# Editing a nanobody against dynein light chain Tctex-type 1-like

A single tryptophan, the only aromatic residue at the site, sits on a strand beside a largely helical patch of the dynein light chain Tctex-type 1-like protein. That patch is this nanobody's target. All structures and binding outcomes here are computational predictions rather than measurements, so experiments could tell a different story.

Target: MALTTVLVSVEGVIGGNAYQHNKVNQWTSNVVEQCLNQLTKLGKPFKYIVTCVIMQKNGAGLHTASSCFWDNTTDGSCTVRWENKTMYCIVSVFGLAI

Starting nanobody: QVQLQESGGGLVQPGGSLRLSCAASGDLSRLTAVGWYRQAPGHQRELVAVKLSSGMTEYTESVKGRFTISRDNARKMVYLQMNSLKPEDTAVYYCNAQNAVARGGRNEYYDYWGQGTQVTVSS

Numbering is sequential along each chain, without an antibody scheme. Initially, the binder's CDR2 meets target L7, E11 and W82, while CDR3 reaches target V8, Q34 and Q38. Each candidate edits the running best nanobody and is compared with it.

## M56W and Y109M

This pair is expected to reduce affinity. In the running best, M56 in CDR2 rests against target L7 and W82, and Y109 in CDR3 covers target V8, S9 and Q38. The candidate has no reliable pose, so crowding at 56 and losing the ring at 109 are only possible explanations.

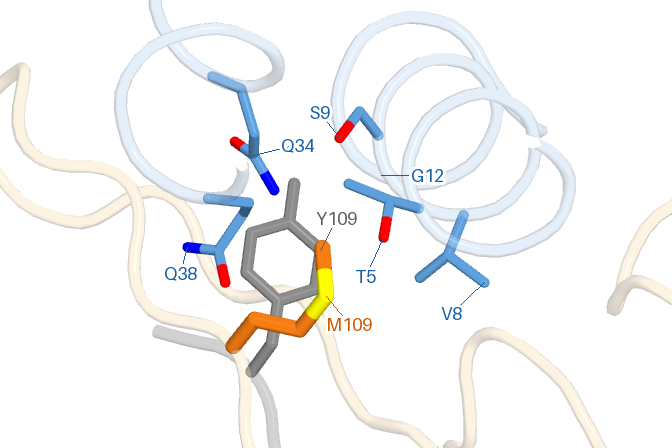
Y109M near target V8, S9 and Q38, with the old side chain gray, the new one orange and target residues blue. The close-ups each come from a single predicted structure, whose polar contacts are dashed; the text counts only contacts that most of the models share.

## T32F and Y109S

Together, these are predicted to be strongly deleterious. T32 in CDR1 normally lies against target V8 and E11. Phenylalanine may be too bulky there, and serine offers little of tyrosine's surface, but the model cannot place this candidate with confidence.

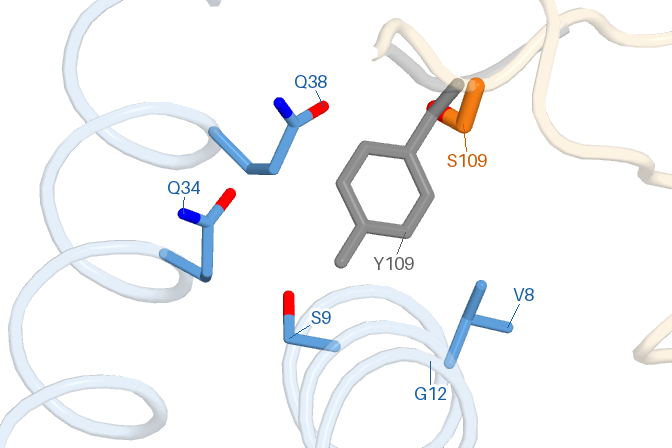
Y109S overlaid on the earlier pose, near target V8, S9 and Q38.

## S53A, V101S, N107H and Y109W

These edits are expected to enhance affinity and become part of the running best. W109 keeps the tyrosine's contacts and adds target T5 and Q34, plausibly because its larger ring spans both helices. H107 gives up asparagine's hydrogen bond to the target G12 backbone, but bonds to target E33 and Q34 and packs against N37.

In CDR2, A53 loses the hydroxyl's bond to target E11 while keeping the backbone one. S101 in CDR3 only grazes the target. No edit can be credited alone.

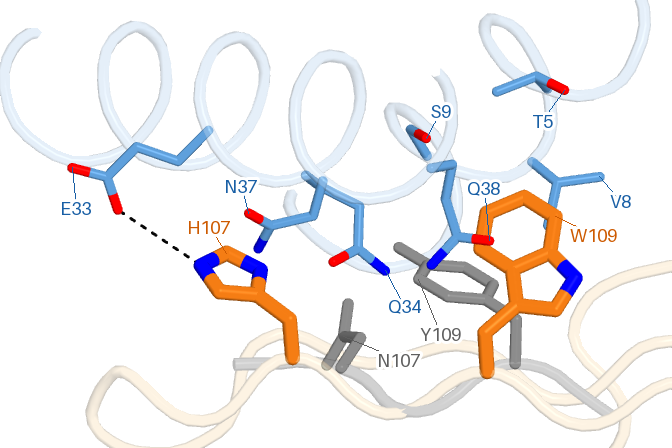
Y109W and N107H with target T5, V8, E33, Q34 and Q38.

## S54H and R103T

The pair is predicted to be beneficial and is carried forward. Like serine, H54 hydrogen-bonds to target E11 through backbone and side chain. Its ring also packs against target E11, W82 and N84 and bonds to the E83 backbone, apparently linking helix and strand.

Position 103 in CDR3 has no lasting contact before or after, so H54 is the likelier contributor. Binder E108 also gains a backbone bond to target Q34.

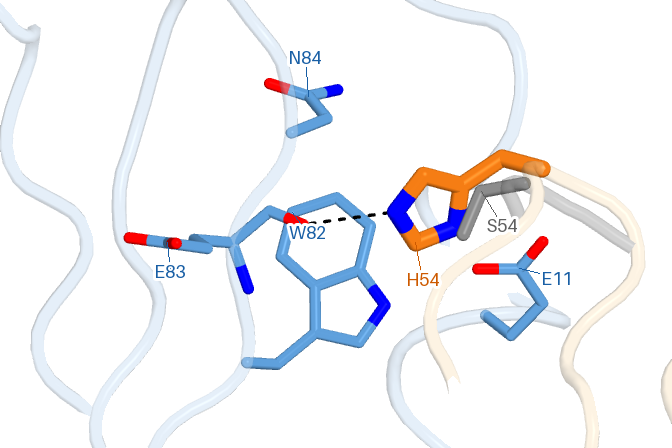
S54H among target E11, W82, E83 and N84.

## A33I, V50A, L52I and A102W

This set is expected to reduce affinity sharply, and it yields no dependable pose. In the running best, V50 touches target T4, L52 touches L7 and E11, and A33 brushes V8. The A102 backbone bonds to target N30. Reshaping these contacts while inserting a tryptophan may spoil the fit.

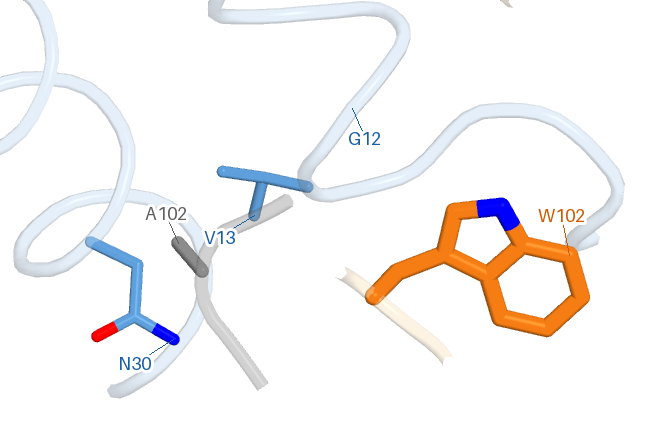
A102W overlaid on the earlier pose, near target G12, V13 and N30.

## T32I, A53Y, A102K and E108D

The combination is predicted to be highly deleterious. I32 extends its packing to target G12, and Y53 keeps the backbone bond to target E11, so the trouble seems to lie in CDR3. K102 loses the bond to target N30, D108 loses the one to Q34, and binder H107 no longer bonds to target E33 or Q34.

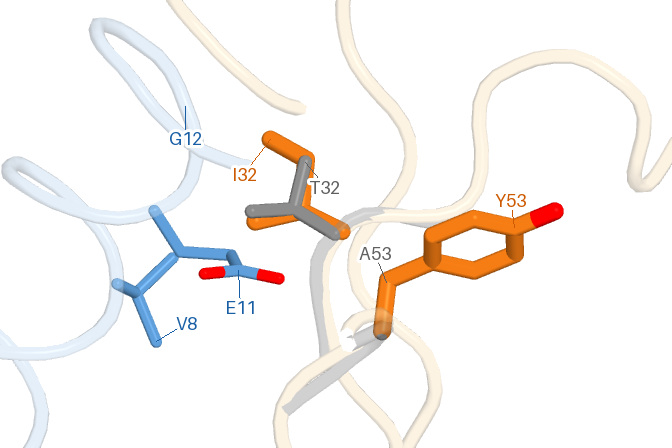
T32I and A53Y beside target V8, E11 and G12.

## A33N, H54M, S101G and A102G

These are expected to reduce affinity greatly. No pose is trustworthy, but methionine cannot reproduce H54's side-chain hydrogen bonds, and adjacent glycines may loosen CDR3. A33N also puts a polar group near the hydrophobic target V8.

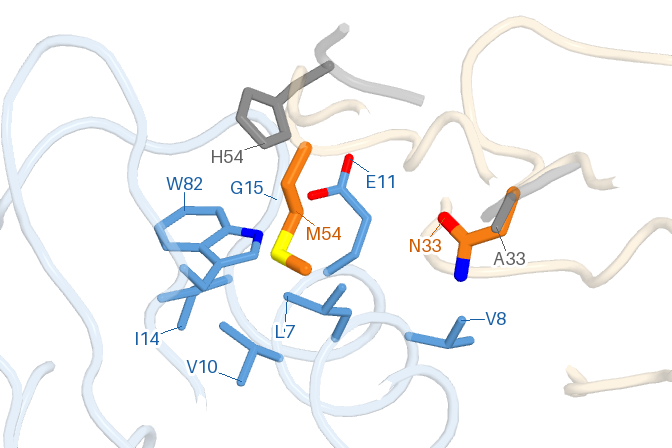
H54M and A33N overlaid on the earlier pose, near target V8, E11 and W82.

## L52Y and S101N

This candidate is predicted to be severely deleterious, and its placement is uncertain. Both edits enlarge side chains: L52 lies against target L7 and E11, and S101 skims target G12 and Q34. Either spot may lack room.

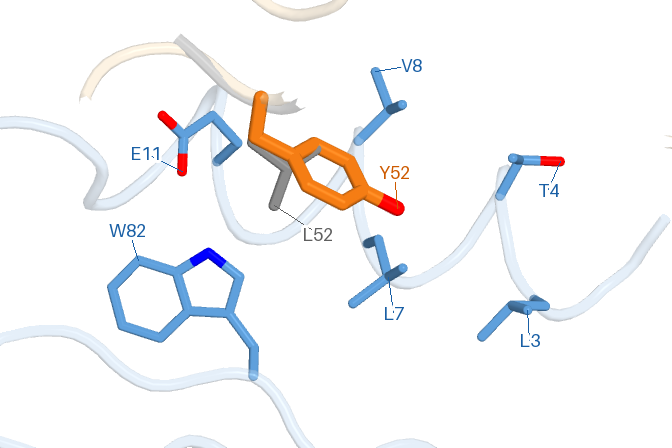
L52Y overlaid on the earlier pose, near target L7, V8 and E11.

## M56L, S101E, H107P and W109Y

Together, these are expected to reduce affinity by a wide margin, leaving no convincing pose. Proline cannot make H107's bonds to target E33 and Q34, and tyrosine shrinks the ring at 109. The added charge at 101 and the branched leucine near target W82 could also matter.

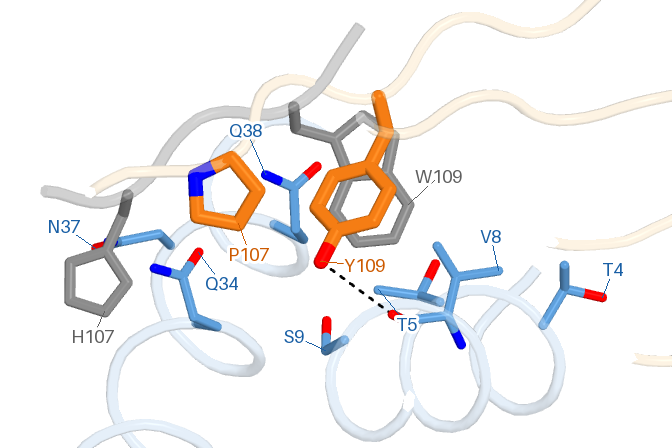
W109Y and H107P with target V8, Q34, N37 and Q38.

## H54E and A100T

The pair is predicted to be deleterious, despite some new contacts. E54 hydrogen-bonds to target N84 and the G16 backbone, and T100 in CDR3 packs against target V8. However, the bond to the target E83 backbone disappears, and E54 sits close to target E11. Repulsion between these carboxylates may outweigh the gains.

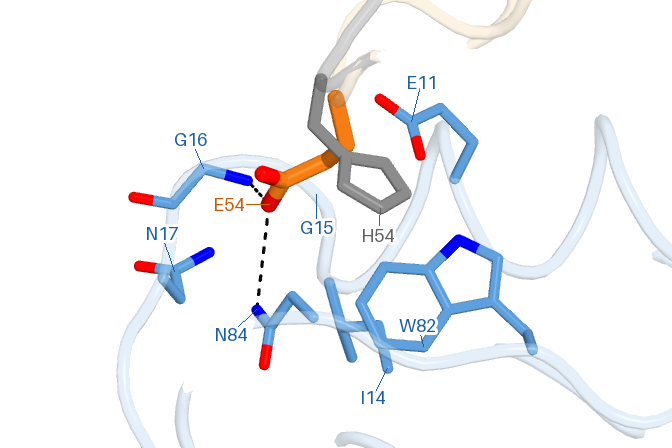
H54E near target E11, G16, W82 and N84.

## T32S, H54R, E58Q and S101T

This set is expected to reduce affinity substantially. R54 forms a salt bridge with target E11 but gives up histidine's contacts with target W82, E83 and N84. S32 only brushes what threonine packed against, and binder M56 loses target L7. Q58 and T101 make much the same contacts as before. Charge pairing does not appear to rescue this combination.

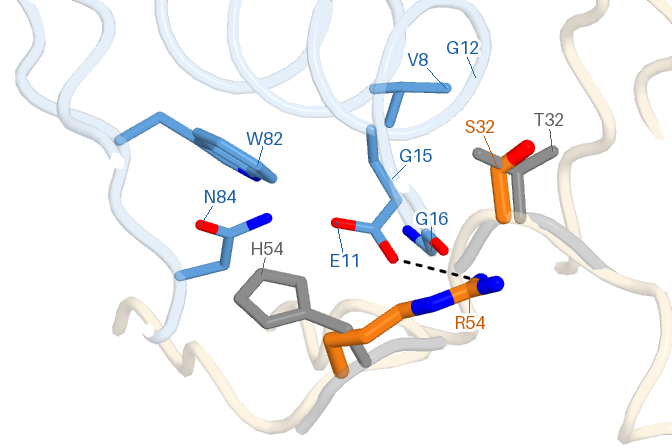
H54R and T32S with target V8, E11, W82 and N84.

## L52D, Q98W, A102G and H107S

These edits are predicted to be strongly deleterious, with no reliable pose to inspect. Aspartate would replace leucine's packing with a negative charge near target E11, and serine would shorten the reach of 107 toward target E33 and Q34. Tryptophan may also crowd target V8, which Q98 in CDR3 touches.

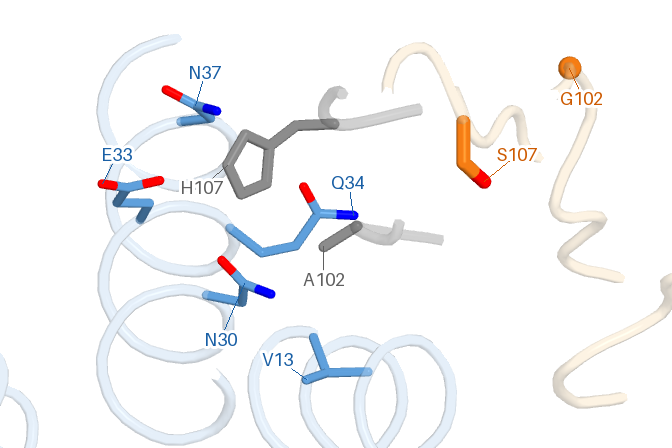
H107S and A102G overlaid on the earlier pose, near target N30, E33 and Q34.

## N99K and G104A

This CDR3 pair is expected to enhance affinity, and it joins the running best. Position 99 has no persistent contact before or after, and A104 only grazes target Q26 and N30. The contacts do not explain the gain, though replacing glycine might steady the loop.

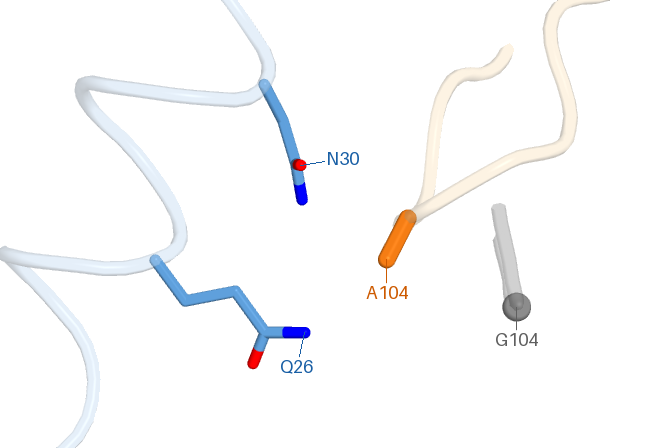
G104A near target Q26 and N30, with the old binder overlaid on the new pose.

## S101E and W109L

The pair is predicted to be very deleterious. L109 retains target V8 and Q38 but loses T5, S9 and Q34, while E101 loses serine's backbone bond to Q34. Binder E108 swaps its own Q34 bond for a salt bridge with target K41, and framework Y37 loses a bond to target T4. The disruption thus seems to spread beyond the edited positions.

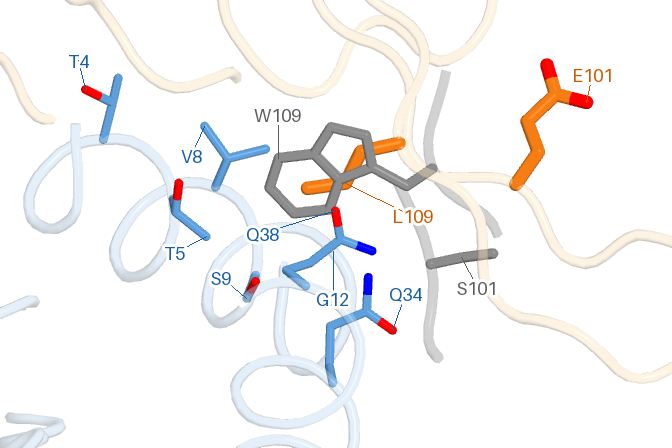
W109L and S101E with target T5, V8, S9, Q34 and Q38.

## V50S and Q98F

These are expected to reduce affinity markedly. The model finds no dependable arrangement. Serine may forfeit valine's packing against target T4, and a rigid ring may fit poorly where glutamine meets target V8.

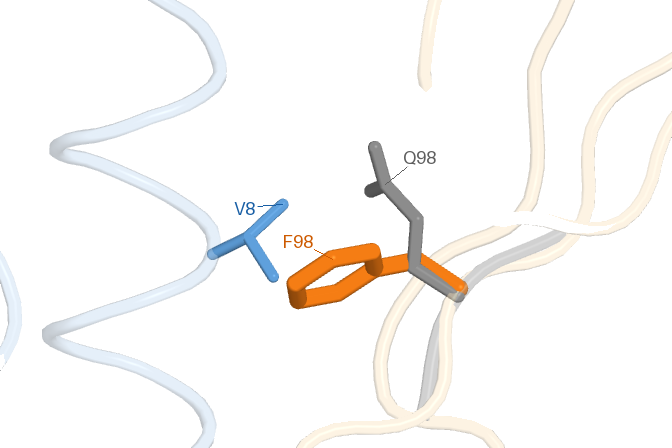
Q98F overlaid on the earlier pose, beside target V8.

## H107F and W109Y

This candidate is predicted to be deleterious. F107 still touches target Q34 but cannot hydrogen-bond through its ring, and it loses target E33. Y109 covers only target V8 and Q38. Binder S101 and E108 also lose their backbone bonds to Q34, suggesting that aromatic character alone is not enough here.

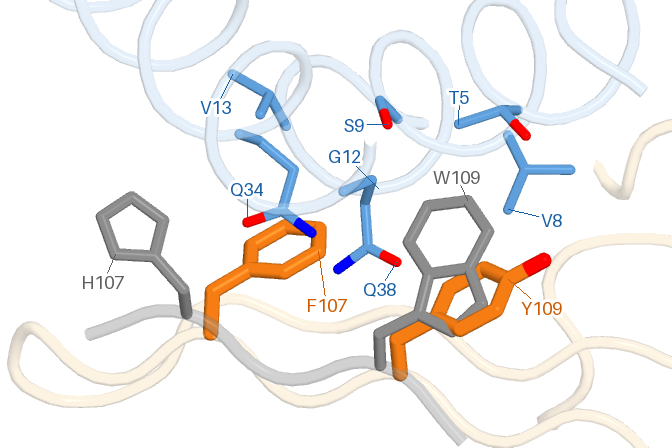
W109Y and H107F with target V8, Q34 and Q38.

## The overall best design

The best design carries S53A, S54H, N99K, V101S, R103T, G104A, N107H and Y109W. It is predicted to bind far better than the start, with a confidently modelled interface.

Final nanobody: QVQLQESGGGLVQPGGSLRLSCAASGDLSRLTAVGWYRQAPGHQRELVAVKLAHGMTEYTESVKGRFTISRDNARKMVYLQMNSLKPEDTAVYYCNAQKASATAGRHEWYDYWGQGTQVTVSS

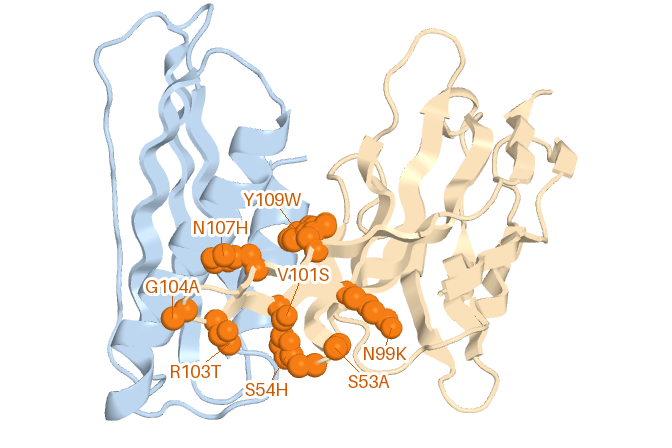
The final complex, with the target pale blue, the binder pale orange and side chains that differ from the start shown as orange spheres.

## What this target wants from a binder

The predictions favor tryptophan at binder 109, spanning target T5, V8, S9, Q34 and Q38. They also favor rings that can hydrogen-bond: H54 between target E11 and the W82 to N84 segment, and H107 against target E33 and Q34. Backbone bonds from binder 53 and 54 to target E11, and from 101 and 108 to target Q34, complete the polar network.

Around target T4, L7 and V8, the models favor keeping the binder's moderately sized T32, V50, L52, M56 and Q98. They disfavor negative charge near target E11, smaller side chains at 109, anything larger than serine in place of S101, and bulky aromatics at 32, 52, 56 or 98. Every candidate combines edits, so these single-position preferences remain inferences.